The target is the Holliday junction nuclease RuvC from Bacillales: MTTAAKKRNDTARYLGLDLSLSPGLAVIDVKNRIPTLVYAGSVATSTDDNDAVRSSVVESFVASNIYAYRPFDLVLREDFIAGRNKRATQTIFNAWTAADRALHTYGYTVADVKPPLSPTSVKKIITGNGRAEKPEVAEAVRKLLRLPAEYKFAAGYDDSDAAAVVLAWLIRENLIDTKE

The starting design is a 75-residue minibinder: DDEGRWRPVEVLKVTVIGDDLLVLAFMRFGDRPASAFVRIRDGKVSLVANDDDDLEEDFRLDDDGRLRVRLRRRR

The predicted pose of the binder on its target:
């Protein structure tokens, strides 16, 4: 018997993505309706680098974490509503394509969930407030994952935002127990 | 223990952009996975990004042109 053959038979693993040129990524396991954090992290790209280099950083960040934590049962991404800022829209979709390259290299595709996981929907599901600030979202994520009070998310909260995407979906689908 | 010792990395991807060779390096510190994205230009190695704030990573090229890492835990 190999350890791999016995691994995670009753555990589901989710990959969550908060994509920009400052992306966040989270890996969450669910067993017996209890979510646990396997990984949460982010990476910064430099505005001194051109978009090709910055996109390569995003792709690499996603690829390395797929390599480290695969296999996944589902890959989830926060939806994006394009506004008037053309440059902001361009950078988001550059990051989407970069992440898709990493995902498809390992045989994954972002799930087509309905309704979409909009930023407002994620905030409302996670905190009860669709206009919640990032620290409020991060605190709710910490509690849902039963993390210690001193647990630190990244300064920009991109990692907690990625975790929030997964948790919001899990709550909406009634797949985890929430704790008050 | 791998602290302070030069060791190989697992290279997951290599990309050429302009004069830069960009290398995705994967390594483990104990059971803990870590990665770094490094730039090689004119035989010099510099860090572009990494995903672990708790580790210091030093990178170099050995005489055979292979990328090596030395890890230590930040205080």
């Amino acid at each position: 018997m190999t350890t791999a053959a016995k691994k995670r038979n009753d555990t589901a693993r989710y990959l969550g993505l908060d994509l920009s040129l400052s992306p966040g990524l989270a890996v969450i396991d669910v067993k017996n309706r209890i979510p646990t954090l396997v990984y949460a992290g982010s990476v910064a790209t430099s505005t001194d680098d051109n978009d090709a280099v910055r996109s390569s950083v995003v792709e690499s960040f996603v690829a390395s974490n797929i390599y480290a934590y695969r296999p996944f049962d589902l890959v989830l991404r926060e939806d994006f509503i394009a506004g008037r800022n053309k440059r902001a829209t361009q950078t988001i979709f550059n990051a989407w394509t970069a992440a898709d390259r990493a995902l498809h290299t390992y045989g994954y595709t972002v799930a087509d969930v309905k309704p979409p996981l909009s930023p407002t929907s994620v905030k409302k599901i996670i905190t009860g407030n669709g206009r919640a600030e990032k620290p409020e979202v991060a605190e709710a994520v910490r509690k849902l994952l039963r993390l210690p009070a001193e647990y630190k998310f990244a300064a920009g909260y991109d990692d907690s935002d990625a975790a929030a995407v997964v948790l919001a979906w899990l709550i909406r689908e009634n797949l985890i127990d929430t704790k008050e | 223990d791998d602290e302070g010792r030069w060791r190989p990395v697992e290279v997951l991807k290599v990309t050429v952009i302009g004069d830069d060779l960009l290398v995705l390096a994967f390594m483990r510190f104990g059971d803990r996975p870590a990665s770094a994205f490094v730039r090689i230009r004119d035989g010099k190695v510099s860090l572009v990004a990494n995903d672990d704030d708790d580790l210091e990573e030093d990178f170099r090229l050995d005489d055979d042109g292979r990328l090596r890492v030395r890890l230590r835990r930040r205080r």

The site is a helical stretch of the target from Ala52 to Tyr69, bordered by the loop residues Val43, Ala44 and Asp49. It mixes alanines, valines and serines with the rings of Phe61, Tyr67 and Tyr69, and the binder lays its β-strands against it. All the complexes here are models, and all the outcomes are predicted rather than measured. Each variant is compared with the template, meaning the best design up to that point, and every replacement is made in the binder.

## Tryptophan at 12

Modelling tryptophan in place of Leu12 puts the variant far below the template. The leucine, on the first strand, rests against target Ser64 and Tyr67. With tryptophan there is no reliable model of the complex, so I can only infer that the indole is too bulky to sit between strand and helix.

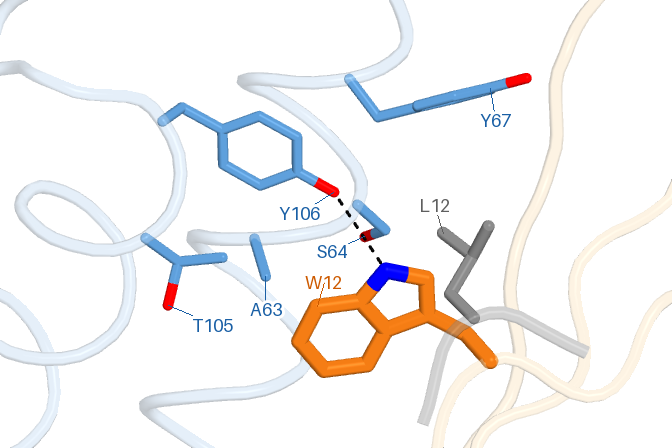
Tryptophan (orange) in place of Leu12 (gray), with target Ala63, Ser64, Tyr67 and Tyr106 in blue. Only one of the repeated predictions is pictured each time, with dashes for its possible hydrogen bonds; the text follows the consensus of the predictions, so the two can differ.

## Isoleucine at 39

For the binder carrying isoleucine in place of Arg39, predicted association is strongly disfavored relative to the template. The arginine reaches from the third strand to form a salt bridge with target Asp49. A short, uncharged isoleucine cannot do that, which may contribute to the loss, though the variant's placement is too uncertain to tell.

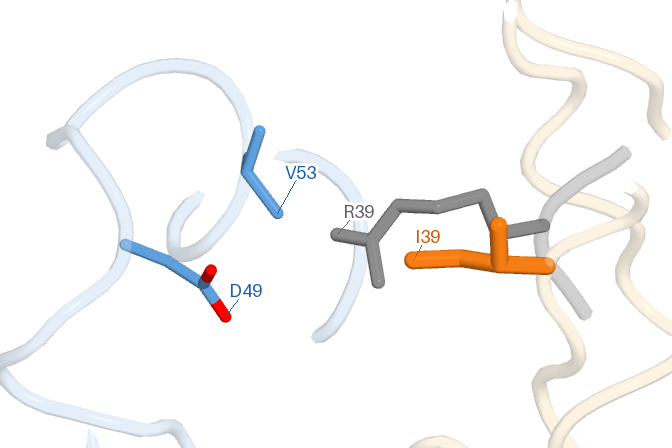
Isoleucine in place of Arg39, with target Asp49 and Val53.

## Glutamine at 26

With glutamine in place of Phe26, the variant is predicted to underperform the template by a wide margin. This second-strand ring lies against target Tyr67 and Ala68. Glutamine leaves the binder without a convincing docked position, plausibly because a flexible, polar amide is a poor substitute for a flat hydrophobic face.

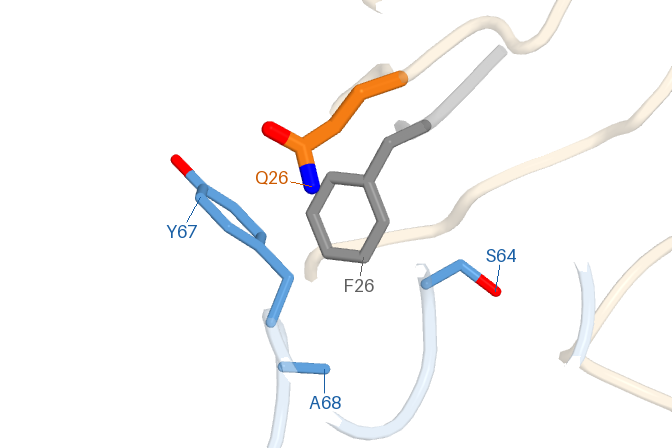
Glutamine in place of Phe26, with target Ser64, Tyr67 and Ala68.

## Phenylalanine at 24

If phenylalanine is put in place of Leu24, binding is expected to drop sharply. The leucine, also on the second strand, covers target Ser60 and Ser64. Such small side chains allow a close approach to the helix, and I suspect a rigid ring interferes with it. The new model is too uncertain to confirm this.

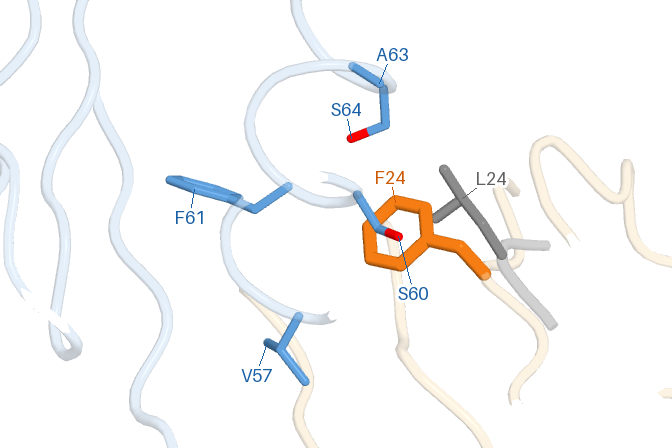
Phenylalanine in place of Leu24, with target Ser60, Phe61 and Ser64.

## Histidine at 48

All told, the variant with histidine in place of Val48 is predicted to bind far more weakly than the template. The valine, on the fourth strand, only grazes target Asp49 and Val57, and the histidine variant cannot be placed reliably. Such marginal contacts do not explain so large a loss.

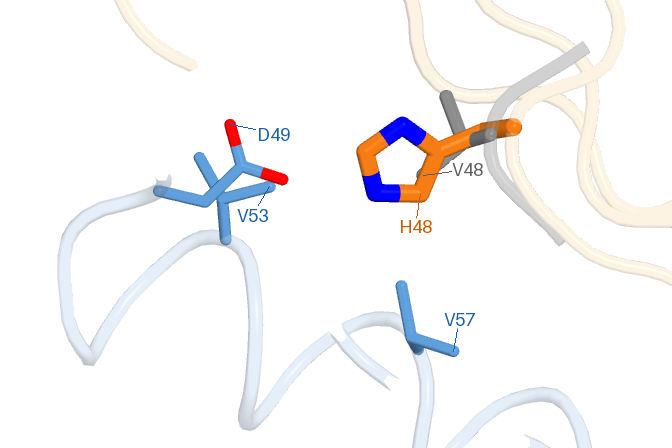
Histidine in place of Val48, with target Asp49, Val53 and Val57.

## Methionine at 12

The calculation ranks methionine in place of Leu12 below the template. The leucine's packing against target Ser64 and Tyr67 again gives way to an uncertain complex, although the penalty is smaller than with tryptophan. Hydrophobicity alone seems insufficient here, and leucine's compact, branched shape may matter too.

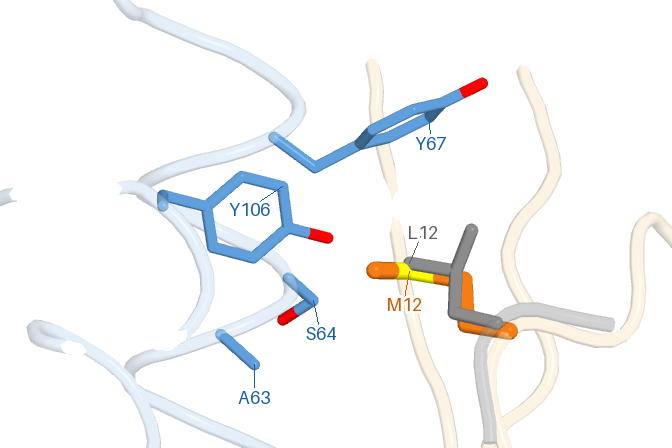
Methionine in place of Leu12, with target Ala63, Ser64, Tyr67 and Tyr106.

## Methionine at 49

With methionine in place of Ala49, modelled association is favored over that of the template. The fourth-strand alanine only brushes target Val43, Ala44 and Val57, whereas methionine settles against Val43, Val57, Ser60 and Phe61. The longer side chain appears to fill a largely hydrophobic space that a methyl group leaves open.

Elsewhere, binder Lys13 gains a hydrogen bond to target Ser60 and is no longer close to the like charge of target Arg101, which may also help. This variant becomes the template.

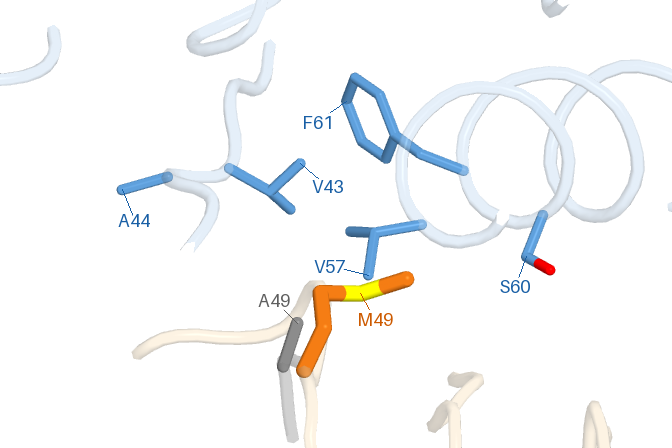
Methionine in place of Ala49, with target Val43, Val57, Ser60 and Phe61.

## Tryptophan at 39

Tryptophan in place of Arg39 falls far short of the new template in the prediction. It gives up the salt bridge to target Asp49, and no dependable arrangement of the two proteins emerges. Since a large aromatic fares as poorly as isoleucine, the position probably prefers a charged or flexible polar side chain.

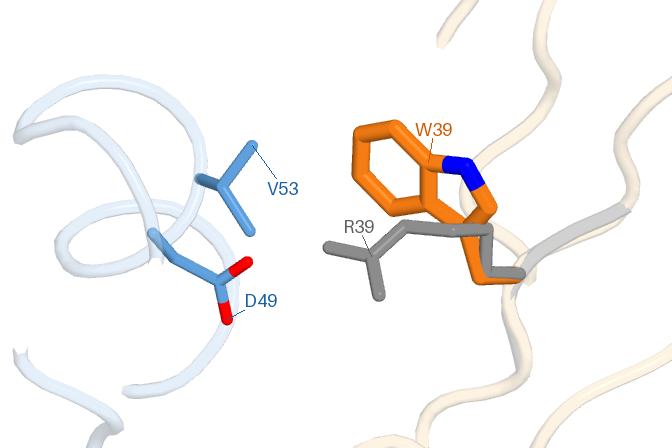
Tryptophan in place of Arg39, laid onto the template's pose, with target Asp49 and Val53.

## Isoleucine at 33

Put isoleucine in place of Pro33, and predicted binding goes down steeply. The proline, on the third strand, sits against target Ala68 and Tyr69. Isoleucine is also nonpolar, yet it yields no trustworthy complex, so proline's compact ring or its restraint on the backbone may be what counts.

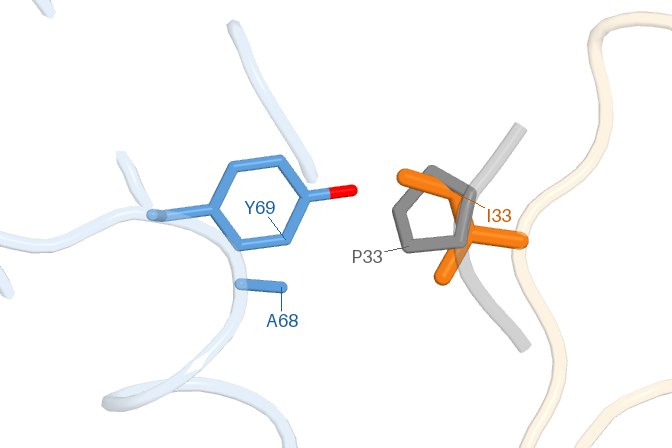
Isoleucine in place of Pro33, with target Ala68 and Tyr69.

## Leucine at 17

Overall, the variant with leucine in place of Ile17 is computed to bind more weakly than the template. Both isomers reach from the first strand to target Ala52 and Val53, so the local contacts do not account for the difference. Binder Lys13, however, loses its hydrogen bond to target Ser60 and is again near target Arg101. Perhaps the β-branched isoleucine holds this strand in a better position.

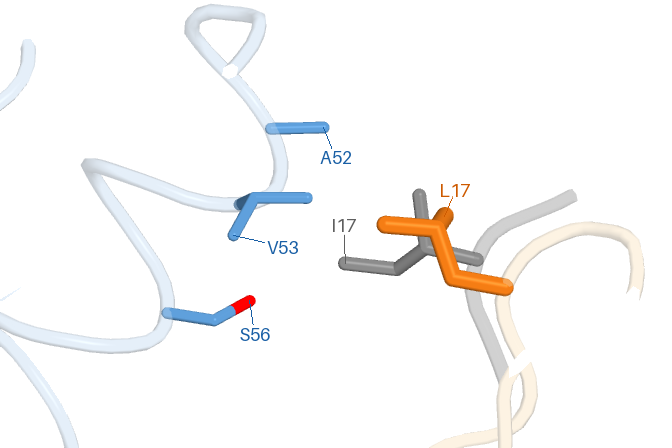
Leucine in place of Ile17, with target Ala52, Val53 and Ser56.

## Leucine at 49

Modelling places leucine in place of Met49 far beneath the template. The methionine lies across target Val43, Val57, Ser60 and Phe61, while the leucine variant has no well-defined binding mode. Taken with the earlier alanine, this suggests a need for both reach and flexibility, with alanine too short and leucine too broad at its forked tip.

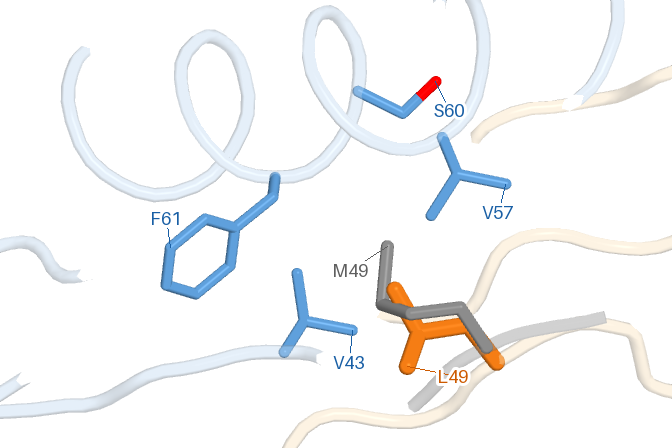
Leucine in place of Met49, with target Val43, Val57, Ser60 and Phe61.

## Phenylalanine at 51

For the binder with phenylalanine in place of Asp51, computed association is more favorable than for the template. The aspartate, in a loop, leans on target Phe61. Phenylalanine keeps that contact and extends to target Val43, Val57 and Ser60, and an aromatic ring presumably suits this greasy patch better than a carboxylate does.

The gain comes despite losses elsewhere: binder Leu12 comes off target Ser64, binder Met49 comes off target Ser60, and binder Arg39 loses its salt bridge to target Asp49. That bridge thus looks dispensable here, and may not fully explain the earlier results at 39. The template now carries Met49 and Phe51.

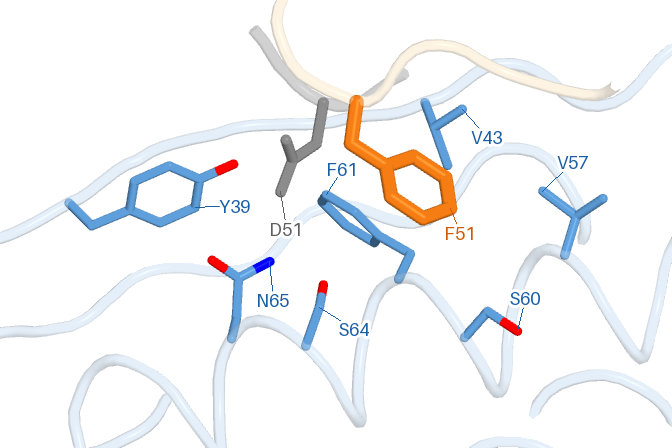
Phenylalanine in place of Asp51, with target Val43, Val57, Ser60 and Phe61.

## Arginine at 33

Set against the template, arginine in place of Pro33 is predicted to underperform. It keeps contact with target Ala68 and adds a hydrogen bond to target Asn65, but loses the proline's packing against target Tyr69. The new bond apparently does not repay the loss of proline's fit or rigidity.

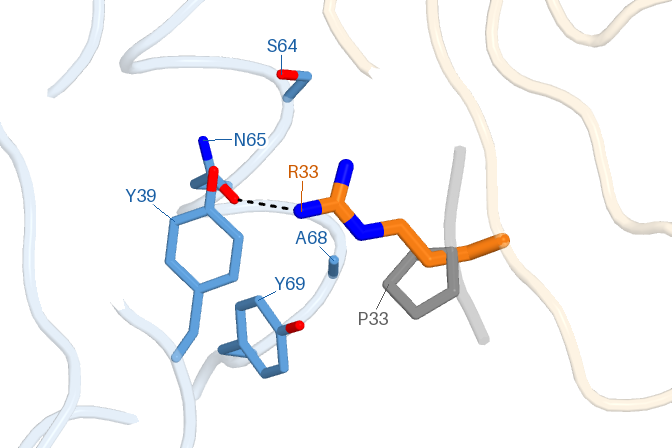
Arginine in place of Pro33, with target Asn65, Ala68 and Tyr69.

## Valine at 37

If valine goes in place of Phe37, binding is expected to go up. The third-strand ring covers target Ser56, Val57 and Ser60, while valine only just reaches Ser60, so the contacts alone do not explain the gain. Valine favors β-strands, and it might also relieve crowding near binder Met49 and Phe51, which both touch target Val57. Val37 joins them in the template.

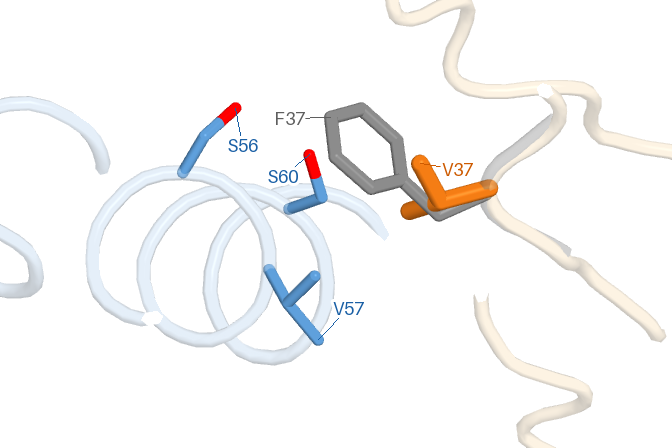
Valine in place of Phe37, with target Ser56, Val57 and Ser60.

## Tyrosine at 12

All told, tyrosine in place of Leu12 gives much weaker predicted binding. In this template the leucine rests on target Tyr67, and the variant cannot be docked with any confidence. The result echoes tryptophan and supports the idea that the position has no room for a large aromatic side chain.

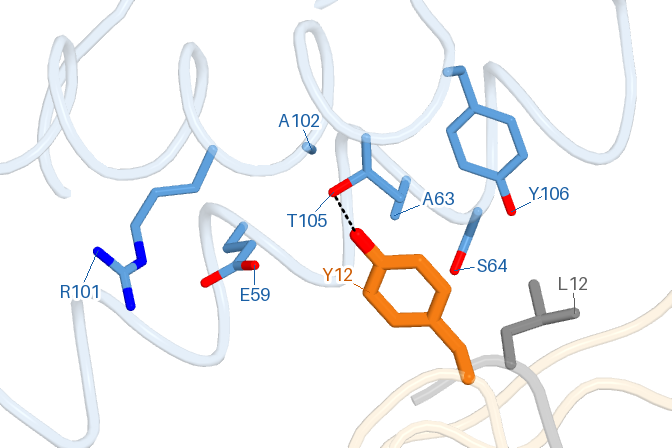
Tyrosine in place of Leu12, with target Ala63, Ser64, Thr105 and Tyr106.

## Alanine at 17

The calculation puts alanine in place of Ile17 far below the template. Where isoleucine meets target Ala52 and Val53, alanine makes no lasting contact, and binder Leu22 loses its hold on target Val53 as well. The isoleucine seems to support a small hydrophobic cluster at this end of the helix, which leucine can partly sustain and alanine cannot.

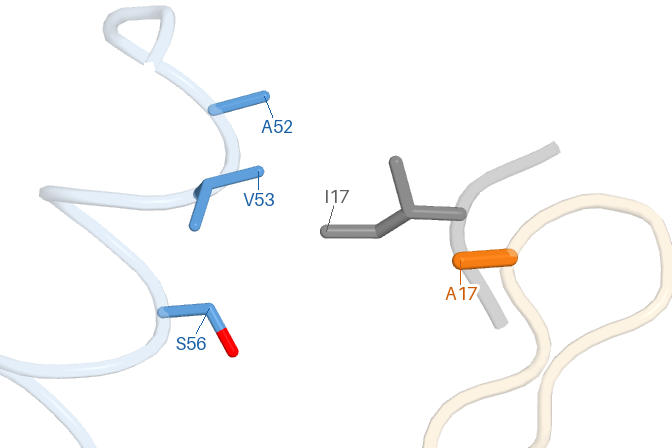
Alanine in place of Ile17, with target Ala52, Val53 and Ser56.

## The best design and what the target favors

The best design carries valine in place of Phe37, methionine in place of Ala49 and phenylalanine in place of Asp51. Its interface is modelled with confidence, and it is predicted to bind far better than the start.

Its sequence is: DDEGRWRPVEVLKVTVIGDDLLVLAFMRFGDRPASAVVRIRDGKVSLVMNFDDDLEEDFRLDDDGRLRVRLRRRR

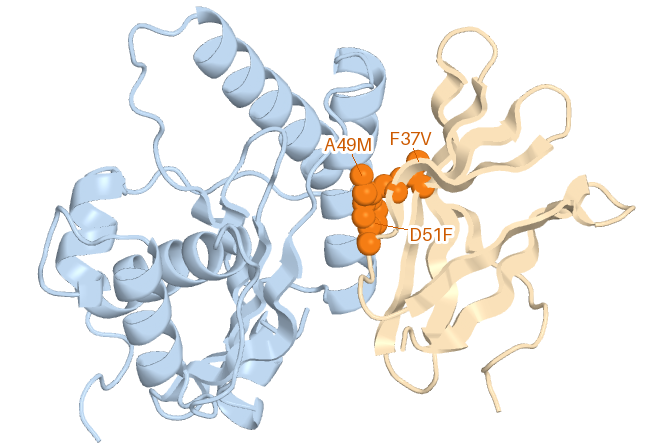
The final complex, with the target pale blue, the binder pale orange and the side chains that differ from the start as orange spheres.

The predictions favor a binder that covers the hydrophobic patch of target Val43, Val57 and Phe61, using a long, flexible methionine at 49 and an aromatic ring at 51. With those present, valine is preferred to phenylalanine at 37. At one end of the helix, binder Ile17 and Leu22 provide aliphatic packing around target Val53. At the other, binder Leu12, Phe26 and Pro33 fit a branched chain, a flat ring and a compact ring against target Tyr67 to Tyr69.

Binder Glu10, Lys13 and Ser35 form hydrogen bonds to target Tyr67, Ser60 and Ser64 respectively, though no variant tests them directly. Arginine is preferred to the hydrophobic residues tried at 39, even though its salt bridge is absent from the final model.

The predictions disfavor aromatic bulk at binder positions 12 and 24, glutamine at 26, histidine at 48, a shortened side chain at 17, and both replacements of Pro33. Even conservative exchanges at 12, 17 and 49 lower predicted binding, so this surface appears to select side chains for their shape as well as their hydrophobicity.